# Side-chain swaps in a nanobody against an Acinetobacter YARHG domain

The target is a YARHG domain-containing protein from Acinetobacter.

Target sequence: MVLKSIAISSLVLAGFGSAYAADAQCDKLQQQKALIHAAHGYCFKDEDAKKKYGNSDCHTKKPKFSGPEAKRLAQIEEKEKELNCPKKDL

Starting nanobody, numbered sequentially along the chain: QVQLQESGGGLVQAGGSLRLSCAASGTGLSIIKAGWYRQAPGKERELVASIIRAGNTDYADSVKGRFTISRDNAKNTVYLQMNSLKPEDTAVYYCAVVDLYSLNPESEFDYWGQGTQVTVSS

Folding the sequences together gives this model.
Amino acid sequence: MVLKSIAISSLVLAGFGSAYAADAQCDKLQQQKALIHAAHGYCFKDEDAKKKYGNSDCHTKKPKFSGPEAKRLAQIEEKEKELNCPKKDL
Amino acid sequence: QVQLQESGGGLVQAGGSLRLSCAASGTGLSIIKAGWYRQAPGKERELVASIIRAGNTDYADSVKGRFTISRDNAKNTVYLQMNSLKPEDTAVYYCAVVDLYSLNPESEFDYWGQGTQVTVSS
């Protein structure tokens, strides 16, 4: 009498921990891009960026970056691709 | 090699003022964000104030109207003017900076000071 048939499907929900770590890194990379742009009077489109980095004295949508700044921005963008960061406009 | 040196801490009576300084040294350093954090015994470290190169500032609610962050780009120095000090402001104060040329994009701040003690007596 009575077999206990418990196929517990150990339904292990997909772990979301690594997604959180990548999201935090992506957020820091976005912040670094924004800081470089803000230093050159960039006019942000994003409302949170306008609040955080200021927009009242902005004067360009096409800032001119120094060689080292351009290199740093390229490094940030390469890391964003490596981490598969969400595309997000400034 | 980048080094941050805090100064200006000490013992002060409630209602008094202190001015903290954070002098940054190192070749090729270009600070694009700086901040002051504090940690009281038994508490987590908290943001007190921050400033970005564009001039925008941010303050913890507990210090708004009493503390002012500023920077002197020529001296690579960041300041925290602390007025109307309260015993609750007693903590170790740390400065931190983001350097434009840092290769560590995974950190919110690239360099931290060793801290300076602020003690406010009642």
């Amino acid at each position: 009498m009575v077999l206990k048939s418990i196929a517990i499907s150990s339904l292990v929900l997909a772990g979301f921990g690594s997604a959180y770590a990548a999201d935090a890194q992506c957020d820091k990379l976005q912040q670094q891009k924004a800081l470089i742009h803000a230093a050159h009077g960039y006019c942000f489109k994003d409302e949170d960026a306008k609040k955080k980095y200021g927009n009242s004295d902005c004067h360009t949508k096409k800032p001119k970056f120094s060689g080292p700044e351009a290199k740093r921005l390229a490094q940030i963008e390469e890391k964003e691709k490596e981490l598969n960061c969400p595309k997000k406009d400034l | 090699q980048v080094q941050l040196q805090e100064s200006g801490g000490g013992l002060v009576q409630a209602g008094g003022s202190l001015r903290l300084s954070c002098a940054a040294s190192g070749t090729g350093l270009s600070i694009i964000k700086a901040g002051w954090y504090r940690q009281a015994p038994g508490k987590e470290r908290e943001l007190v104030a921050s400033i970005i190169r564009a001039g925008n500032t941010d303050y913890a609610d507990s210090v708004k109207g009493r503390f002012t962050i500023s920077r002197d780009n020529a001296k690579n120095t960041v300041y925290l003017q602390m007025n109307s000090l309260k015993p609750e402001d007693t903590a170790v104060y740390y400065c931190a900076v983001v350097d434009l040329y840092s290769l560590n994009p995974e950190s919110e701040f690239d360099y931290w000071g060793q801290g300076t003690q602020v003690t406010v007596s009642s």

All structures and binding outcomes here come from computer prediction, not from measurement.

## The CDR2 and CDR3 loops

The first design swaps the nanobody's asparagine 56 to arginine, in CDR2, and ranks about level with the start. Neither version settles into a reliable position on the target, so there are no contacts to compare. The starting sequence remains the incumbent, the best design so far and the base for the next swap.

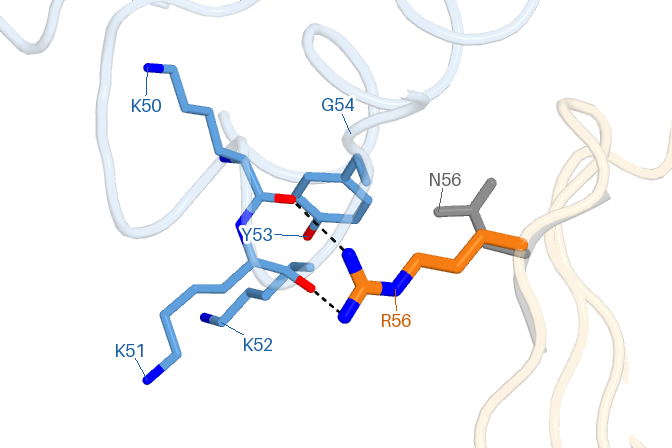
Asparagine 56 to arginine near target Lys50 to Gly54, with the old side chain in gray, the new one in orange and target residues in blue. The close-ups each come from a single predicted structure, whose polar contacts are dashed; a bond that most other predictions lack is treated as absent in the text.

Changing asparagine 56 to glycine together with serine 102 to lysine, in CDR3, is predicted to impair binding. The placement is still uncertain, so contacts cannot explain the drop or assign it to either swap. Neither is kept.

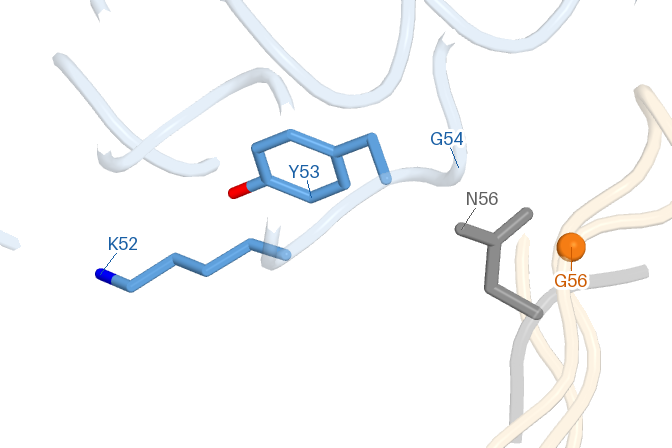
Asparagine 56 to glycine, with target Lys52, Tyr53 and Gly54.

Swapping proline 105 to tyrosine, in CDR3, is predicted to improve binding, and a well-defined complex now appears. The new ring lies against the target's Gln25, Lys28, Leu29 and Lys79, and the tyrosine hydrogen-bonds to target Arg72. Lysine and glutamine have greasy stems beneath their polar tips, so this patch plausibly suits an aromatic ring with a polar end. This design becomes the incumbent.

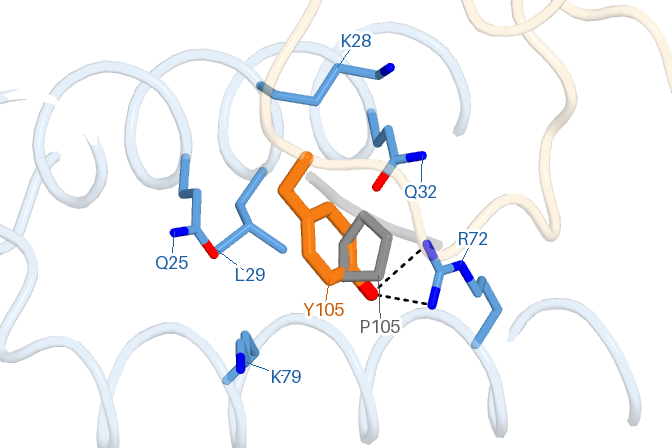
Proline 105 to tyrosine among target Gln25, Lys28, Leu29, Gln32, Arg72 and Lys79.

Next door, glutamate 106 to glutamine leaves the ranking essentially unchanged. The glutamate only grazes target Gln25, while the glutamine rests against it more fully. Neither that contact nor the loss of charge seems to matter much, and Glu106 stays.

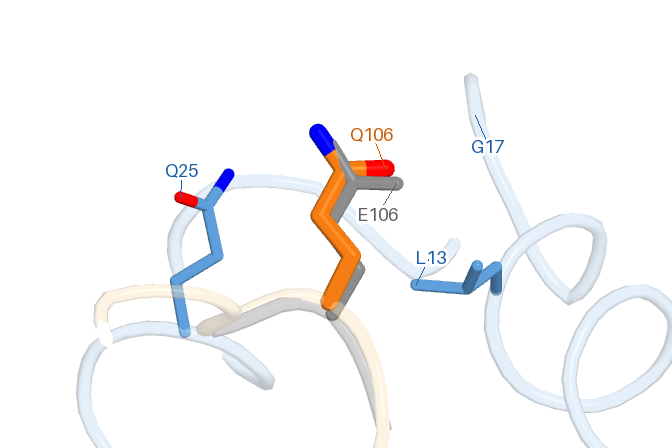
Glutamate 106 to glutamine, with the old binder laid onto the new pose and target Leu13, Gly17 and Gln25 drawn.

With tyrosine 105 to glycine, the nanobody is expected to be a weaker binder. The ring's packing and the hydrogen bond to target Arg72 disappear, and the docking becomes uncertain again. The earlier gain therefore seems to come from tyrosine itself, since merely being rid of proline is not enough. Tyr105 stays.

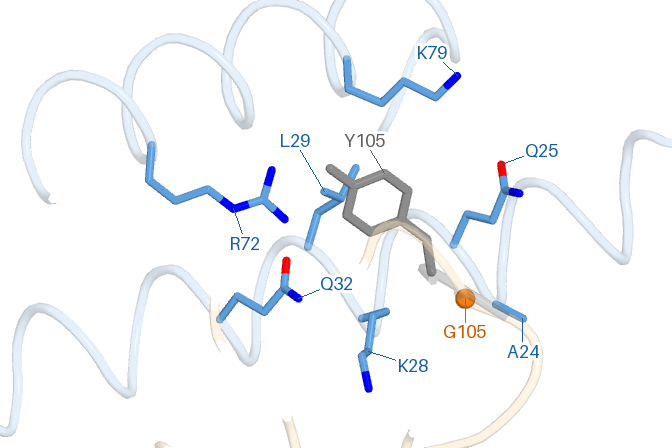
Tyrosine 105 to glycine, with target Gln25, Lys28, Leu29, Arg72 and Lys79.

Asparagine 56 to arginine, now on the Tyr105 background, ranks higher and becomes the incumbent. The asparagine simply leans on target Tyr53. Arginine keeps that contact and also hydrogen-bonds to the backbone of target Lys51 and Lys52. These sit at the end of a helix, where exposed carbonyls can welcome a positive group even among lysines. The same swap made no difference at the start, probably because it needs a settled complex to act on.

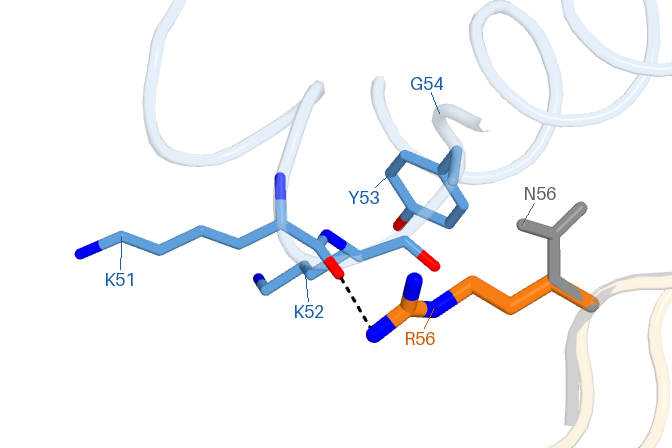
Asparagine 56 to arginine beside target Lys51, Lys52, Tyr53 and Gly54.

A design combining serine 107 to glutamate with glutamate 108 to threonine is predicted to bind much worse. In the incumbent, both CDR3 residues hydrogen-bond through their backbone to target Lys28, whereas the variant has no dependable placement. Side chains can influence such bonds by shaping the loop, but the two swaps cannot be separated here. Both are dropped.

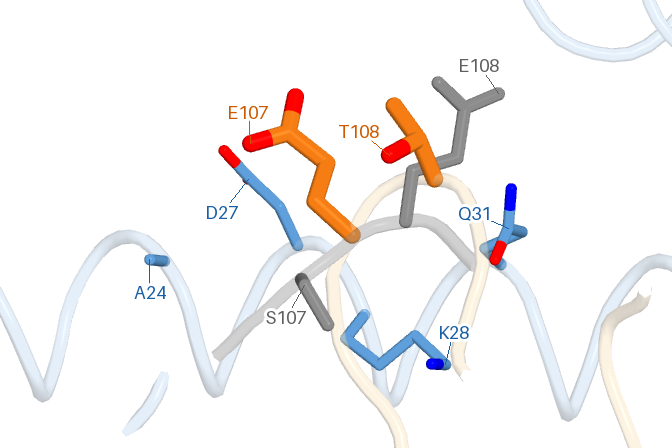
Serine 107 to glutamate and glutamate 108 to threonine, laid onto the earlier design's pose, near target Ala24, Asp27, Lys28 and Gln31.

Returning arginine 56 to asparagine while changing serine 107 to alanine ranks far lower. Ala107 retains the backbone bond to target Lys28. Asn56 touches target Tyr53 and bonds to its backbone, but loses the links to Lys51 and Lys52. That fits the earlier advantage of arginine, although the alanine may contribute to the drop. The incumbent stands.

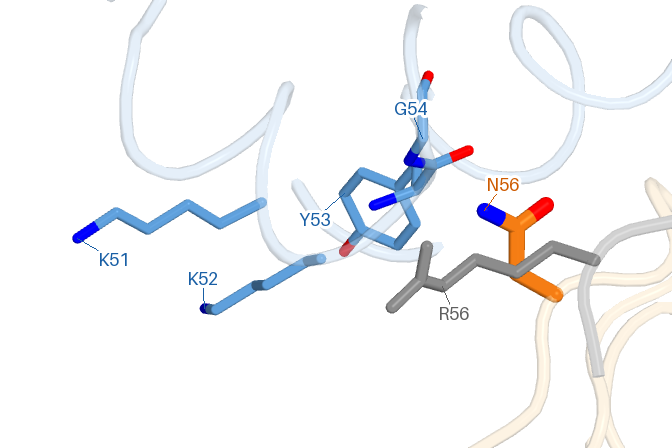
Arginine 56 to asparagine, with target Lys51, Lys52, Tyr53 and Gly54.

## The target surface from Gln25 to Tyr53

Tyrosine 105 to tryptophan is predicted to destabilize the complex severely. The larger ring covers much the same patch, but its hydrogen bond goes to target Gln32 in place of Arg72. Nearby, the nanobody's Tyr101 comes away from Arg72 and its Ser102 loses a backbone bond to Gln32. A new bond from nanobody Lys33 to target Gln31 does not compensate. The extra bulk seems to disturb the rest of CDR3, so tyrosine is retained.

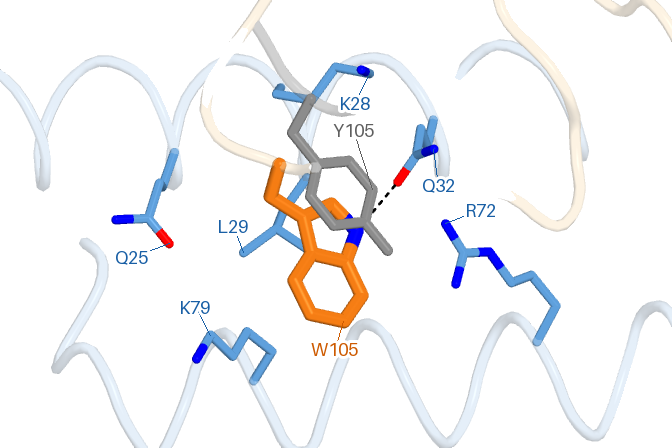
Tyrosine 105 to tryptophan among target Gln25, Lys28, Leu29, Gln32, Arg72 and Lys79.

Trimming isoleucine 52 to valine, in CDR2, gives what is expected to be a much weaker binder. Isoleucine spans the target's Leu35 and Tyr53, while valine, one carbon shorter, reaches only Leu35. Bridging these hydrophobic side chains appears to be the job of this position, and Ile52 stays.

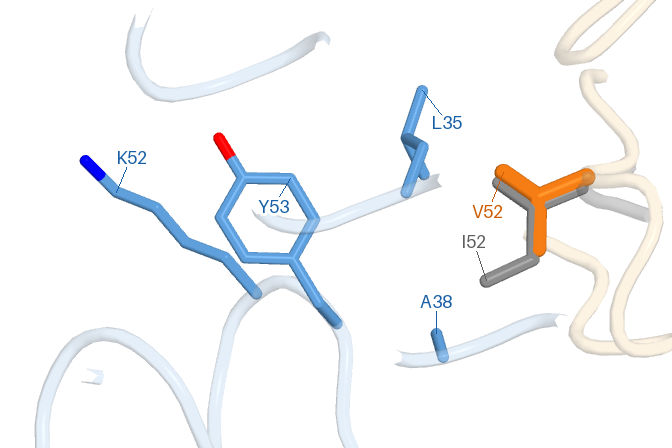
Isoleucine 52 to valine, with target Leu35, Ala38, Lys52 and Tyr53.

The design with tyrosine 105 to glutamine also ranks far lower. Glutamine still meets target Gln25 and Lys79, but gives up Lys28, Leu29, Gln32 and Arg72. Nanobody Tyr101 again loses Arg72, although Glu108 gains a backbone bond to target Gln31. A flexible polar chain apparently cannot replace the ring's broad face, and the swap is discarded.

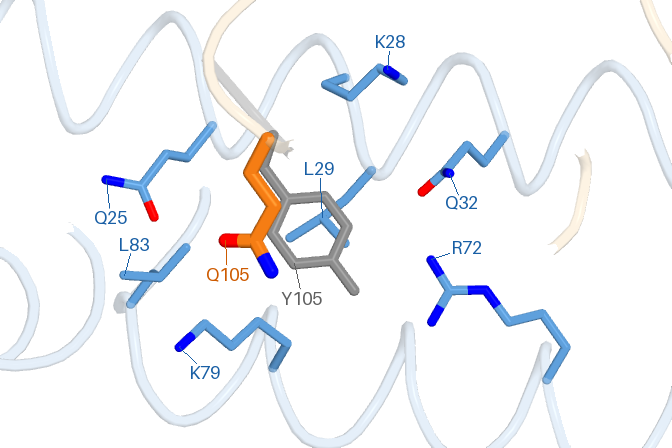
Glutamine in place of tyrosine 105, with target Gln25, Lys28, Leu29, Gln32, Arg72 and Lys79.

In CDR1, isoleucine 32 to phenylalanine is predicted to impair binding sharply. Isoleucine sits against target Leu35, but with phenylalanine the nanobody no longer docks convincingly. A rigid ring may be too large for the space beside this helix. The incumbent is unchanged.

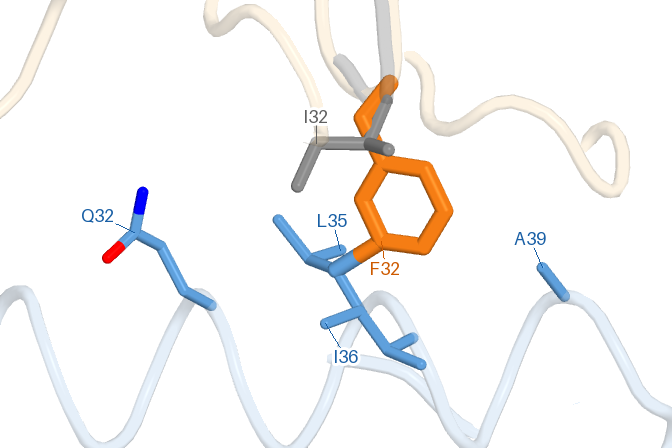
Isoleucine 32 to phenylalanine near target Gln32, Leu35, Ile36 and Ala39.

Isoleucine 32 to leucine is predicted to bind about as well as the incumbent. Leucine keeps target Leu35 and adds Ile36. Elsewhere, nanobody Arg53 gains a salt bridge to target Glu69, while Tyr101 slips off target Arg72. The position seems to accept an aliphatic side chain of this size with either branching pattern. With no net gain, Ile32 remains.

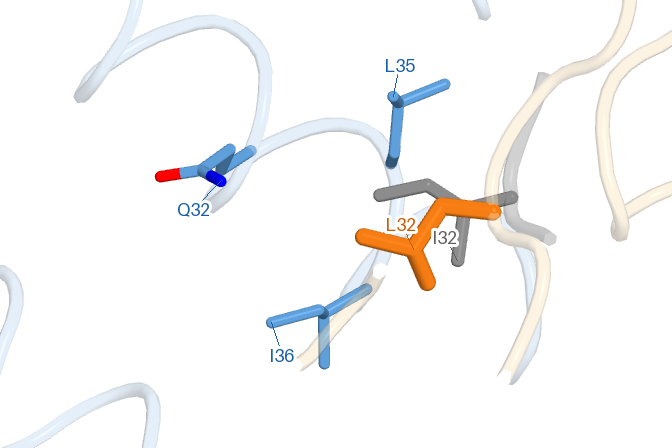
Isoleucine 32 to leucine beside target Gln32, Leu35 and Ile36.

## Loop contacts around target Lys28, Leu35 and Asn55

Pairing alanine 54 to glycine in CDR2 with asparagine 104 to isoleucine in CDR3 is predicted to stabilize the complex, and both enter the incumbent. Position 54 trades contact with target Ala38 for a backbone hydrogen bond to target Asn55. Position 104 keeps its backbone bond to target Lys28. The nanobody's Arg56 also gains a bond to the backbone of target Lys50, and its Glu108 gains a backbone bond to Gln31. Glycine's flexibility may let CDR2 settle more closely, but neither swap is tested alone, so the credit belongs to the pair.

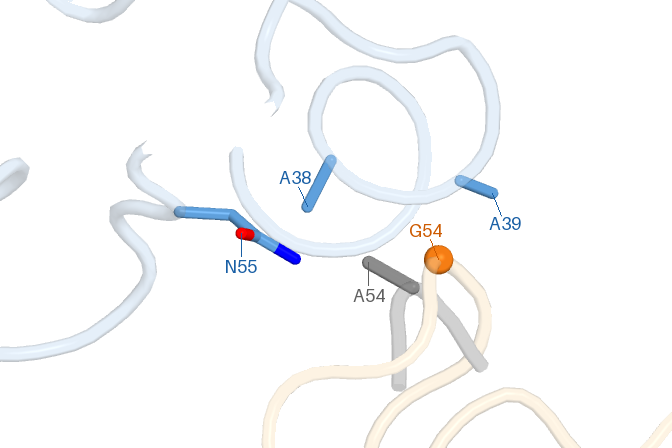
Alanine 54 to glycine, with target Ala38, Ala39 and Asn55.

Serine 107 to phenylalanine makes no appreciable difference to the ranking. The backbone bond to target Lys28 persists, and neighboring Glu108 gains one too. The ring finds no target partner, which suggests that this position contributes mainly through its main chain. Serine is kept.

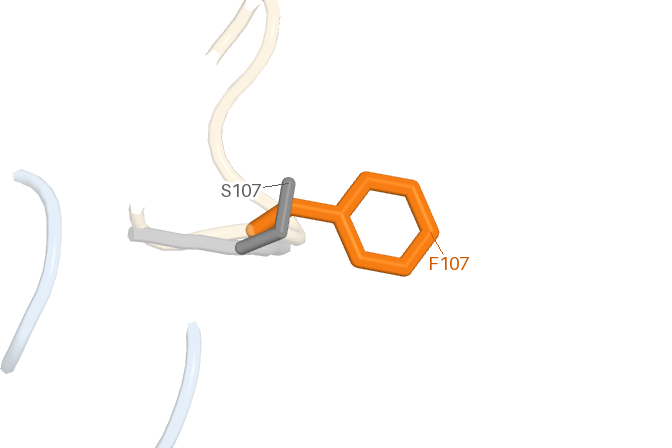
Serine 107 to phenylalanine, with no target residue close enough to be drawn.

Tried again on the current incumbent, isoleucine 52 to valine is predicted to bind far worse. This time the nanobody shifts, and valine loses target Leu35 and only brushes Lys52 and Tyr53. Nanobody Arg56 loses its bonds to the backbone of target Lys50 and Gly54, and Tyr105 parts from target Lys79. Isoleucine's reach seems to help position the whole interface, so it stays.

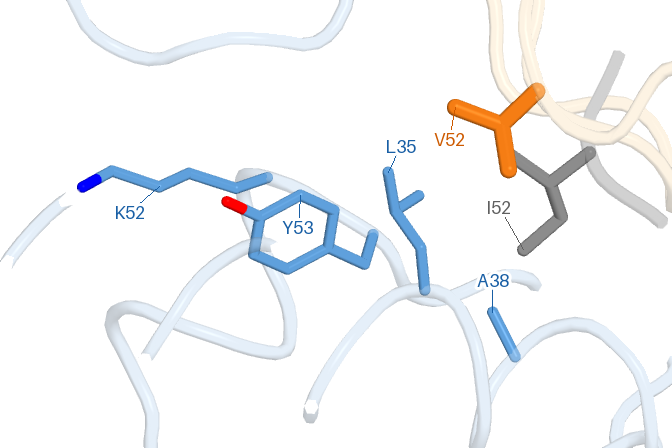
Valine replacing isoleucine 52, with target Leu35, Ala38, Lys52 and Tyr53.

At the end of CDR3, phenylalanine 109 to leucine plus aspartate 110 to glutamate ranks much lower. Leu109 presses against target Lys28 and Gln31, where phenylalanine only skimmed Lys28. Glu110, however, holds no lasting contact, so the aspartate's salt bridge to Lys28 is gone despite the conserved charge.

The nanobody also moves. Its Arg56, Leu100 and Leu103 find new packing, but Ile52 leaves target Leu35, and the hydrogen bonds from Arg56 to target Gly54 and from Leu100 to target Arg72 break. Either swap could be responsible, and neither is kept.

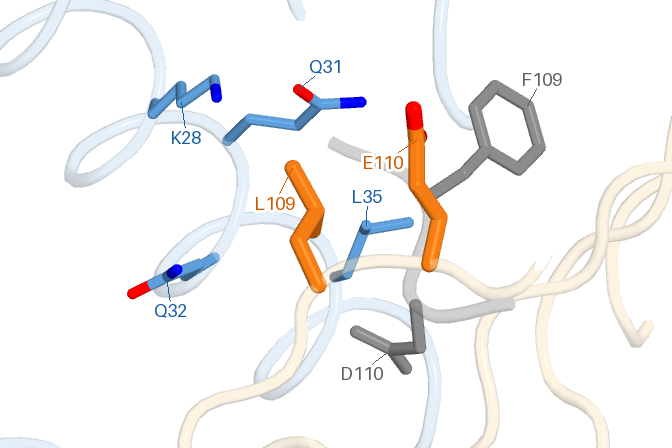
Phenylalanine 109 to leucine and aspartate 110 to glutamate, with the old binder laid onto the new pose and target Lys28, Gln31, Gln32 and Leu35 drawn.

Combining lysine 33 to leucine in CDR1 with isoleucine 104 to tryptophan is expected to give a far weaker binder. Leu33 touches target Leu35 as the lysine did, but Trp104 loses the backbone bond to target Lys28 and makes only glancing contact. In CDR2, Ile52 gains target Ala38 while Arg53 leaves target Ala39. Arg56 exchanges the backbone of target Lys50 and Lys51 for that of Tyr53 and a salt bridge to target Asp57. The new contacts apparently do not repay the lost ones, though the cause cannot be pinned on one swap. The incumbent holds.

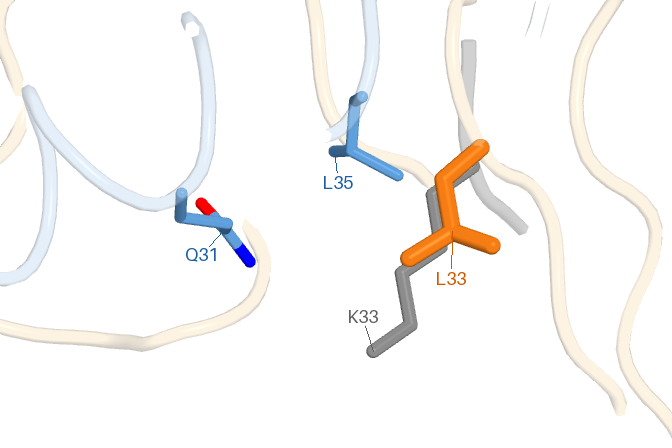
Lysine 33 to leucine beside target Gln31 and Leu35.

## The whole interface

The best design overall carries proline 105 to tyrosine, asparagine 56 to arginine, alanine 54 to glycine and asparagine 104 to isoleucine. It ranks far higher than the start, and its predicted interface is well defined.

Final nanobody: QVQLQESGGGLVQAGGSLRLSCAASGTGLSIIKAGWYRQAPGKERELVASIIRGGRTDYADSVKGRFTISRDNAKNTVYLQMNSLKPEDTAVYYCAVVDLYSLIYESEFDYWGQGTQVTVSS

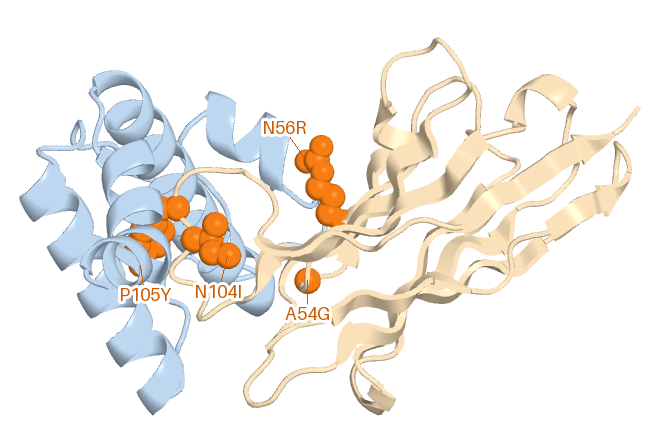
The final complex, with the target in pale blue, the nanobody in pale orange and the side chains that differ from the start as orange spheres.

The predictions favor tyrosine at nanobody position 105, with its ring against target Gln25, Lys28, Leu29, Gln32 and Lys79 and a hydrogen bond to Arg72. Proline, glycine, glutamine and tryptophan all rank lower. Nearby, the nanobody's Leu100, Tyr101 and Ser102 engage target Ile36, Pro68, Gln32 and Arg72. Target Lys28 is held by the backbone of positions 104 and 107 and by a salt bridge from Asp110.

Around target Leu35, the predictions favor closely fitted aliphatic side chains: isoleucine or leucine at nanobody position 32, and isoleucine at 52 to reach across to target Tyr53. Once Tyr105 is present, they favor arginine at 56, which bonds to the target's backbone at the helix end around Lys50 to Gly54. Glycine at nanobody position 54 and isoleucine at 104 are supported as a pair.

Positions 106 and 107 show some tolerance, accepting glutamine and phenylalanine respectively without a predicted gain. The changes to avoid are shortening Ile52, putting phenylalanine at 32, replacing Tyr105, and combinations that disturb CDR3's hold on target Lys28.